# Shaping a minibinder against the repressor Rex

The starting design is a helical minibinder of 94 residues, and it finds no well-defined position on its target, the redox-sensing transcriptional repressor Rex from a Spirochaetota bacterium. All structures and outcomes here are computed predictions, plausible but untested by experiment.

Target sequence: MIKGKDGTVIPKVVIERLPRYYRYFDWLDNQGEKISSKNLGDLMGSSASQVRLDLSYFGDFGQQGYGYNIKKLKSELAKILRINSRTNTIIIGVGNVGRALTRYKPFSSSGIYISALFDIKPSIIGEMVNNIMVHDIKNLAEYVTVNNIEIAIMAVPKEIANEIASSLVKCGIKGILNFAPLDLDLRNKIPVENIHIIDKILALSFMIKERPE

Starting binder: SDRVFMIALILMMMIDDGDFDNEEVIDALEKAIDKDEDVSEEMRELFKEVFSLMRLAMKTKDPKKRPKIIKRIQKLLARLLEIDEEFEEEEEDS

A model of the two together, with the target as the first chain:
């Protein structure tokens, strides 16, 4: 359970919107000093009241009628999201997706640092991928403990995804970003974000068909 | 750019899942690349080859030919990510 500044339980949907608020404030930085809840809502496709409610969980960021200070709110969101801190992260599965994720520059600029990759294939254990070593998955638990790893990114085949997820929970991983093609059900154990990009593509494909010329 | 990375990642995941049957998705991704001002001419040519090979893979039923097409696509996508990373590093250093 995650609580706001006054101890109120924060809805999951509000937490999920925080990175989106940060992106808008990062974009708005150096374009003006303040933005109203109405104008921010218009940019984000949200109501002014939704914006005010969401941000109220995390502090007193604005004066009635004066709007939100862009630099102040960006700074406070960066602290909440730990963007200027270091979060040690590992990748499980060294296929094309796992290798590609080592090159995703927004990870490090957002405080996410890939410390190691893990795989079972002897032919790739010991390989350097973008200057990051591939370790034997047998050493996963020791590595996580010794190196204070908080997040695991799973890019494994679906057949082993549940087994790997169970091992990660047991060794003290605090959260999982899952690219494997199934939903992990760890609701009572640790936070999981399941990424199914095909769902977004199929929705986009439908919208393209329905769009008038 | 972030769009180049995300499109390459989407295509890699489509290949890994074996999902080649939606040409409209390929058309949408191609249009997104065409609109991106930060895509170099070299990257544009590589994407053209990738999209062409994706469409060829959709039409190819031969179990010997299709994996070779897929392997070529994967190599091009890896090259795209290398070029995109090099381009962004040069912009930061400038």
């Amino acid at each position: 359970m995650i609580k706001g500044k006054d101890g109120t339980v924060i809805p999951k949907v509000v937490i999920e919107r925080l990175p989106r608020y940060y992106r808008y404030f990062d974009w708005l930085d150096n374009q003006g000093e303040k933005i109203s809840s109405k104008n921010l809502g218009d940019l984000m496709g949200s109501s002014a009241s939704q914006v005010r409610l969401d941000l109220s969980y995390f502090g007193d960021f604005g004066q009635q009628g004066y709007g939100y200070n862009i630099k102040k709110l960006k700074s406070e969101l960066a602290k909440i999201l730990r963007i200027n801190s270091r979060t040690n992260t590992i990748i499980i599965g060294v296929g094309n997706v796992g290798r590609a994720l080592t090159r995703y520059k927004p990870f490090s600029s957002s405080g996410i640092y890939i410390s190691a990759l893990f795989d079972i294939k002897p032919s790739i254990i010991g390989e350097m991928v973008n200057n990051i070593m591939v370790h034997d998955i047998k050493n996963l638990a020791e590595y996580v403990t010794v190196n204070n790893i908080e997040i695991a990114i799973m890019a494994v085949p679906k057949e082993i995804a549940n087994e790997i997820a169970s091992s990660l929970v047991k060794c003290g991983i605090k959260g999982i970003l899952n690219f494997a093609p199934l939903d992990l059900d760890l609701r009572n154990k640790i936070p999981v974000e399941n990424i199914h990009i095909i769902d977004k593509i199929l929705a986009l494909s439908f919208m393209i068909k329905e769009r008038p010329e | 750019s972030d769009r180049v990375f995300m499109i390459a990642l989407i295509l890699m995941m489509m290949i890994d899942d074996g999902d080649f049957d939606n040409e409209e998705v390929i058309d949408a991704l191609e249009k997104a690349i065409d609109k991106d001002e930060d895509v170099s001419e070299e990257m544009r040519e590589l994407f053209k080859e990738v999209f062409s090979l994706m469409r060829l893979a959709m039409k190819t039923k031969d179990p010997k030919k299709r994996p070779k097409i897929i392997k070529r696509i994967q190599k091009l996508l890896a090259r795209l990510l290398e070029i995109d990373e090099e381009f962004e590093e040069e912009e930061e250093d400038s």

Each variant is compared with the parent sequence, the best design up to that point. Mutations always refer to the binder.

## D17->Y

D17 lies in helix 1 and, with the binder unsettled, has no contacts that can be assigned. Were the binder to take on D17->Y, the predicted result would be an improvement in binding.

The tyrosine hydrogen-bonds to the backbone of target V156 and rests against F179, A180 and P181. A ring that covers nonpolar loop residues while offering a polar tip plausibly anchors the binder. This variant becomes the parent sequence.

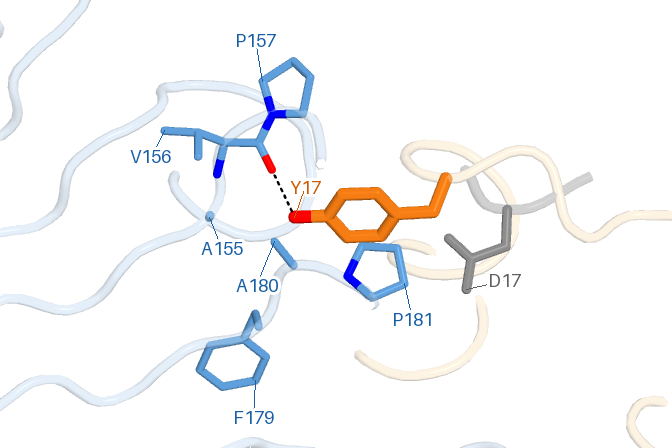
D17->Y near target V156, F179, A180 and P181, with the old side chain gray, the new one orange and target residues blue. These views use one predicted model apiece and draw its polar contacts as dashes; a bond that most other predictions lack is treated as absent in the text.

## M13->V

M13, one helical turn away, contacts target V97 and F179. Introduce M13->V and what you get is no real shift in predicted binding.

Valine keeps V97 but no longer reaches F179, and binder V25 loses contact with target I198. A shorter nonpolar side chain seems sufficient, though it offers no advantage, so M13 stays.

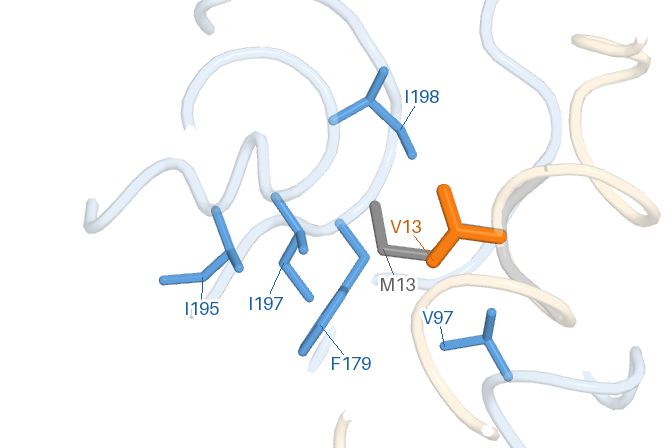
M13->V beside target V97, F179 and I197.

## Y17->R

Y17 joins the target's V156 backbone to the patch from F179 to P181. Relative to the parent sequence, Y17->R is predicted to bind far worse.

The binder again lacks a reliable placement. Arginine is long and can donate hydrogen bonds, but its flexible, charged side chain apparently cannot replace the ring. Y17 is retained.

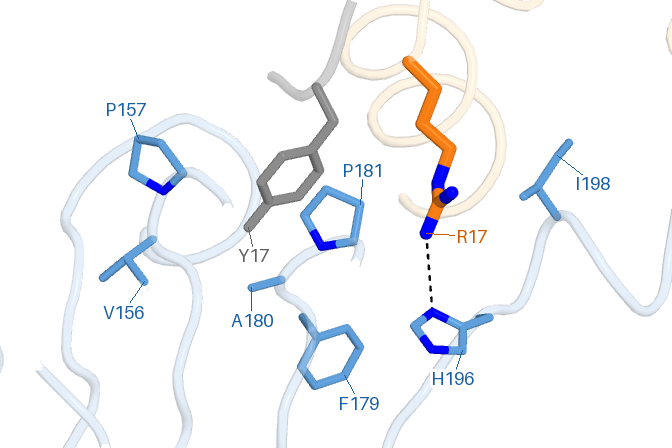
Y17->R with target V156, F179, A180 and P181.

## D19->Q, E24->A and A28->V

Loop residue D19 grazes target I198. In helix 2, E24 forms a salt bridge with target K209, and A28 just reaches I201. Were the binder to take on all three mutations, binding would be expected to improve.

Q19 brushes P181 and I198, A24 trades the salt bridge for slight contact with S205, and V28 settles against I201. Binder F5 also gains contact with target R103. Fuller nonpolar packing at I201 may help, but the individual contributions cannot be separated. All three are carried forward.

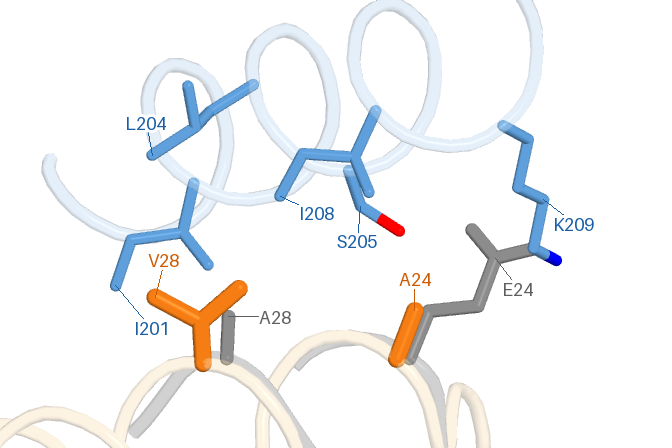
E24->A and A28->V facing target I201, S205 and K209.

## A24->V

A24 makes only glancing contact with target S205. Introduce A24->V and modelled binding stays about where it was.

Valine touches S205 just as lightly, suggesting that the added bulk finds little to fill. Elsewhere, binder E85 picks up target K105 while F5 loses R103. The parent sequence is unchanged.

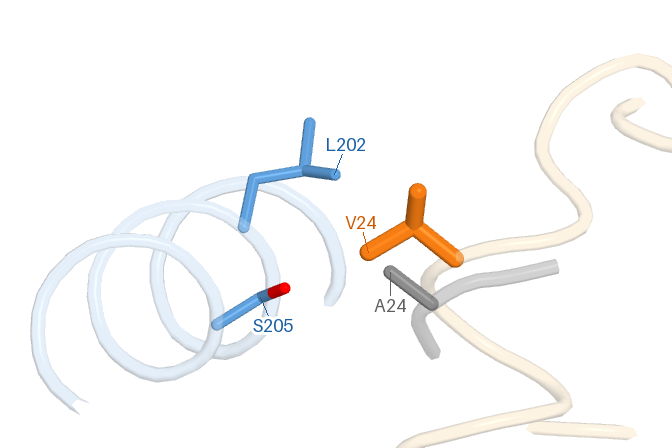
A24->V near target L202 and S205.

## M12->Q

M12, in helix 1, lies against target N96 and A100. Relative to the parent sequence, M12->Q is expected to bind worse.

Glutamine hydrogen-bonds to N96 and contacts N96 and V97, but gives up A100. Confining a long polar side chain here may cost more in lost hydration than the new bond repays. The mutation is dropped.

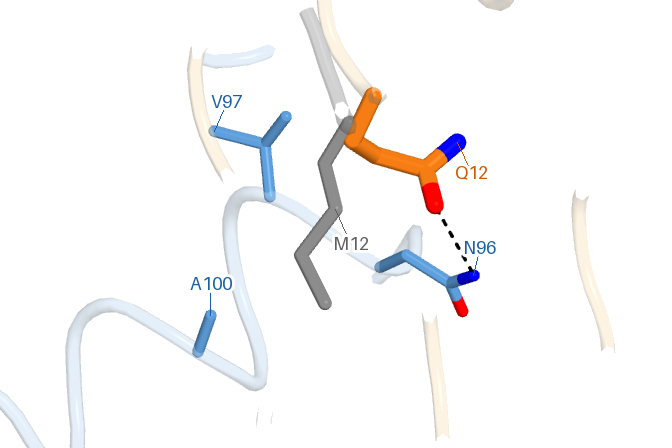
M12->Q against target N96, V97 and A100.

## E88->Y

E88, in helix 4, forms a salt bridge with target K105. Were the binder to take on E88->Y, the computed result would be essentially no change in binding.

Tyrosine leans on the lysine instead, binder E85 also gains K105, and F5 loses target R103. Lysine offers both a charge and a hydrocarbon stem, so either partner may serve. E88 remains.

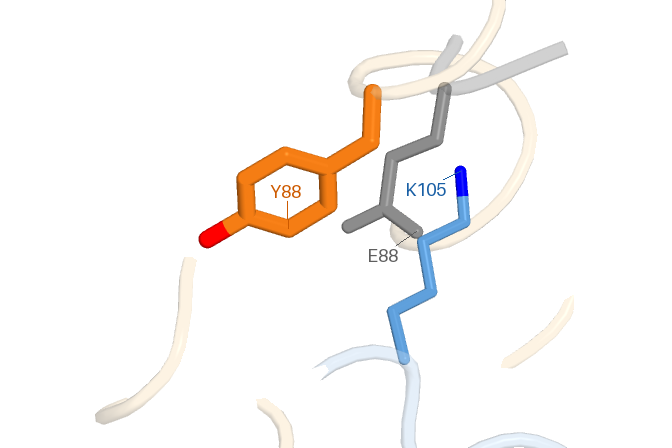
E88->Y beside target K105.

## Q74->S

Q74, also in helix 4, rests on target N96. Introduce Q74->S and what you get is a predicted improvement in binding.

Serine forms a hydrogen bond with N96. Its short side chain probably presents a polar group at a suitable distance, with little flexibility to surrender. S74 enters the parent sequence.

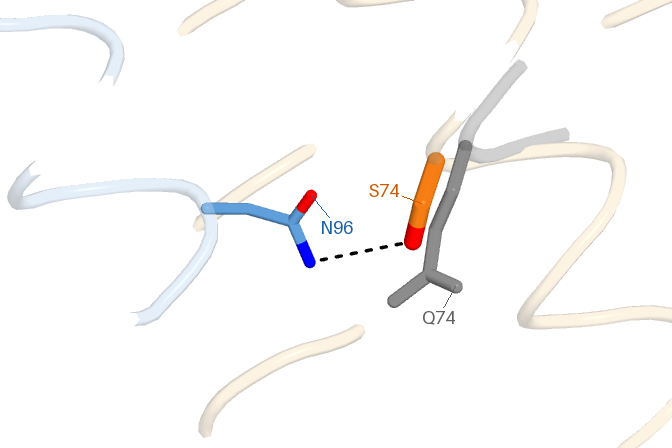
Q74->S next to target N96.

## A78->D

A78 sits in helix 4 without lasting contact with the target. Relative to the parent sequence, A78->D is predicted to bind about the same.

Aspartate does not engage the target either, which may explain the tolerance. Binder L81 gains contact with target R103 and E82 forms a salt bridge to it, without evident benefit. A78 is kept.

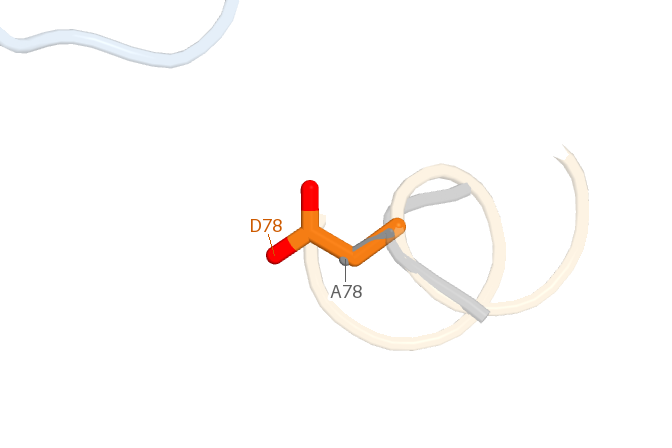
A78->D, with no target residue close enough to be drawn.

## M13->K, K65->I and S74->N

M13 contacts target V97 and F179, K65 in helix 4 has no steady partner, and S74 hydrogen-bonds to target N96. Were the binder to take on these mutations, the predicted result would be a loss of binding.

K13 keeps both contacts and adds hydrogen bonds to the backbone of target F179 and I195. I65 remains unengaged, and N74 preserves the N96 bond. However, binder D16 loses target V97, and Q19 loses I198. A charge in nonpolar surroundings is a plausible cause, though lysine is not tested alone. None of the three is adopted.

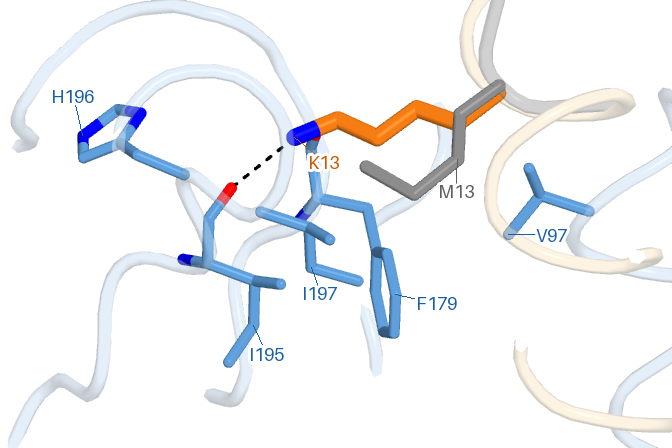
M13->K among target V97, F179 and I195.

## M13->V and E89->D

M13 spans target V97 and F179, while E89 in helix 4 skims K105. Introduce both mutations and there is no appreciable shift in expected binding.

V13 again retains only V97, and D89 forms a salt bridge with K105. Binder F5 loses target L101, and Q19 loses I198. Since M13->V alone is also neutral, the salt bridge appears to add little overall. The parent sequence stands.

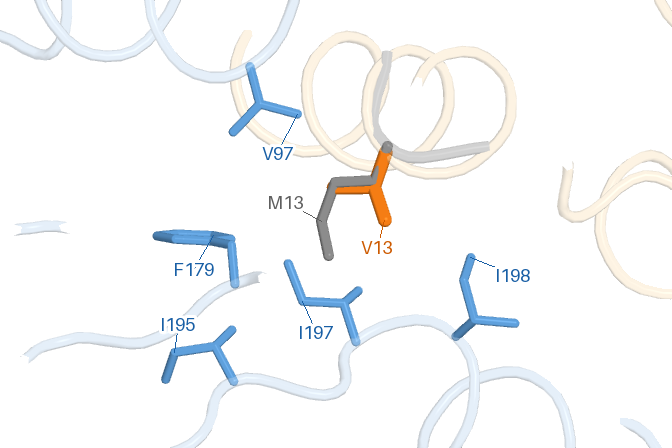
M13->V near target V97, F179 and I197.

## D2->A, Y17->V and L81->M

D2, at the start of helix 1, grazes target P106. Y17 contacts target V156 and F179 through P181, and L81 in helix 4 rests on A100. Relative to the parent sequence, this combination is expected to bind far worse.

A2 has no steady contact, M81 keeps A100, and V17 holds only P181. Binder D16 and Q19 also lose target V97 and I198, respectively. Given the earlier results at position 17, losing the ring and its hydrogen bond is the likeliest cause, although this variant does not isolate it. All three are discarded.

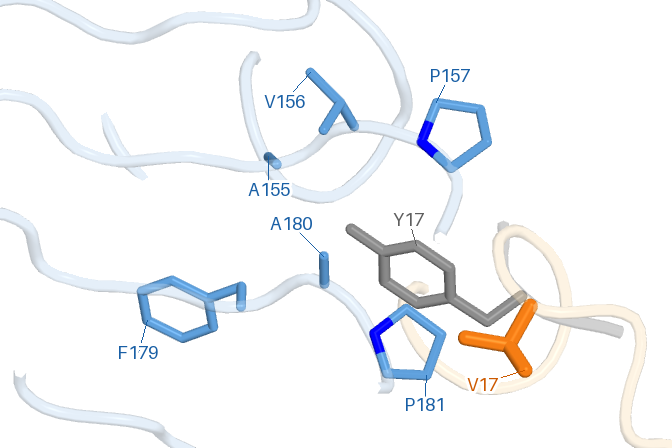
Y17->V with target V156, F179, A180 and P181.

## Y17->R and E85->D

Y17 occupies its site between the target's loops, while E85 in helix 4 forms a salt bridge with target R103 and lies against K105. Were the binder to take on both mutations, the modelled result would be a large loss of binding.

R17 hydrogen-bonds to the target's F179 backbone and touches P181, but misses V156 and A180. D85 keeps the salt bridge and loses K105. The binder's D16 and Q19 again lose V97 and I198. Y17->R alone is already very damaging in an earlier parent sequence, so it probably dominates here. Neither mutation is kept.

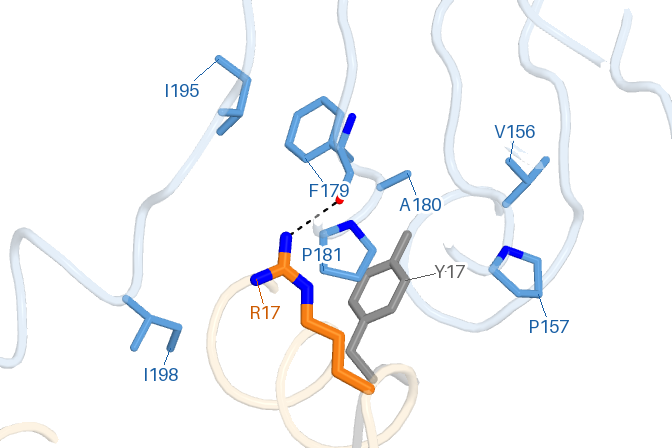
Y17->R beside target V156, F179 and P181.

## D2->Q

D2 has only a light contact with target P106. Introduce D2->Q and predicted binding hardly moves.

Glutamine brushes target Y104 as well as P106. Such peripheral contacts seem too slight for the charge to matter, and D2 stays.

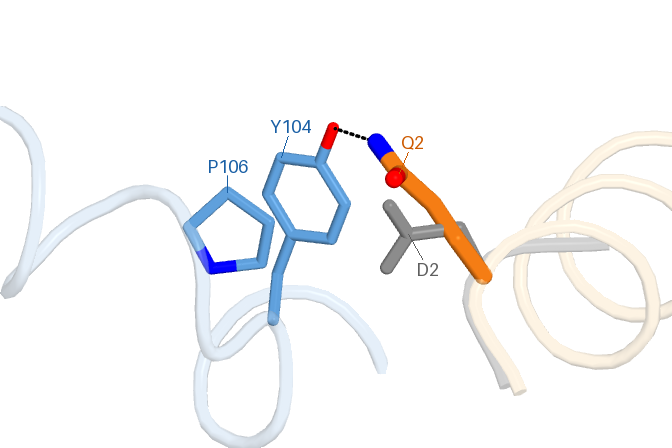
D2->Q near target Y104 and P106.

## I10->S and M12->A

In helix 1, I10 contacts target I197 and I201, and M12 contacts N96 and A100. Relative to the parent sequence, I10->S with M12->A is predicted to bind better.

S10 only skims I197, I198 and I201, while A12 sits against N96 and V97. Binder L9 and M13 both gain contact with I197. Smaller side chains may let the helix seat more closely. This would fit the poorer showing of the longer Q12, which touches the same target residues as A12. Neither mutation can be credited alone, and both are carried forward.

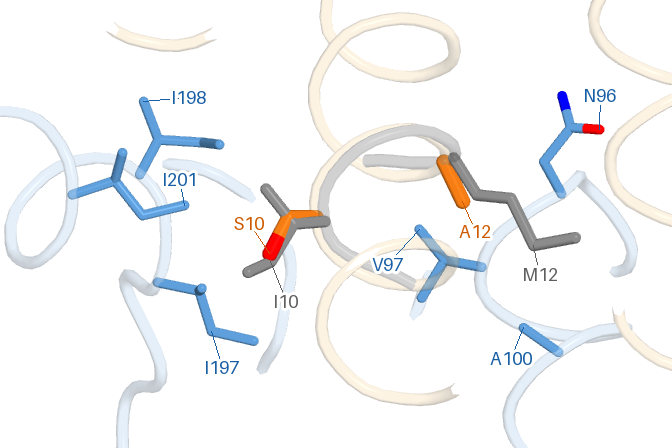
M12->A and I10->S facing target N96, V97, I197 and I201.

## What Rex wants from a binder

The best design combines I10->S, M12->A, D17->Y, D19->Q, E24->A, A28->V and Q74->S. It is predicted to bind far better than the starting design, with a well-defined interface.

Final binder: SDRVFMIALSLAMMIDYGQFDNEAVIDVLEKAIDKDEDVSEEMRELFKEVFSLMRLAMKTKDPKKRPKIIKRISKLLARLLEIDEEFEEEEEDS

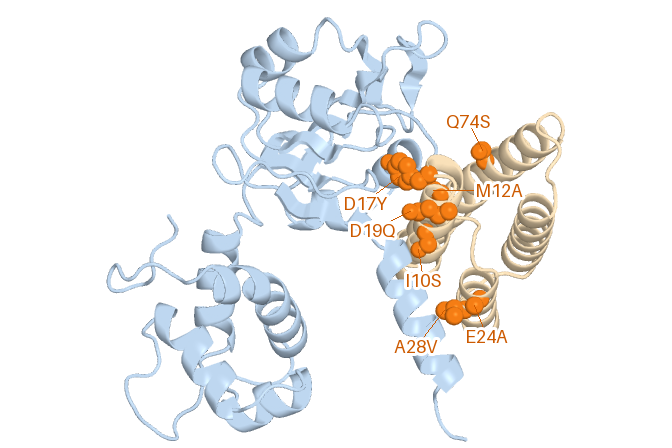
The whole final complex, with the target pale blue, the binder pale orange and side chains that differ from the start shown as orange spheres.

Above all, the predictions favor tyrosine at binder position 17, covering target F179, A180 and P181 and bonding to the V156 backbone. Around it they favor nonpolar packing. Binder F5, L9, M13 and M14 cover a surface that includes target V97, L101, I197 and I198, while V25, V28 and L29 gather on I201. Position 13 tolerates valine, and small residues at 10 and 12 are favored as a pair.

Short polar side chains suit the target's N96 region. Binder D16 hydrogen-bonds to N96 and to the backbone of N96 and V97, and S74 also bonds to N96. Binder E85 and E89 pair with target R103 and K105, although positions 88 and 89 appear tolerant, as do 2, 24 and 78.

The predictions argue against arginine at 17 and glutamine at 12 and, less directly, against valine at 17 and lysine at 13. An added hydrogen bond or salt bridge does not by itself improve predicted binding, so the fit of the neighboring residues deserves equal attention.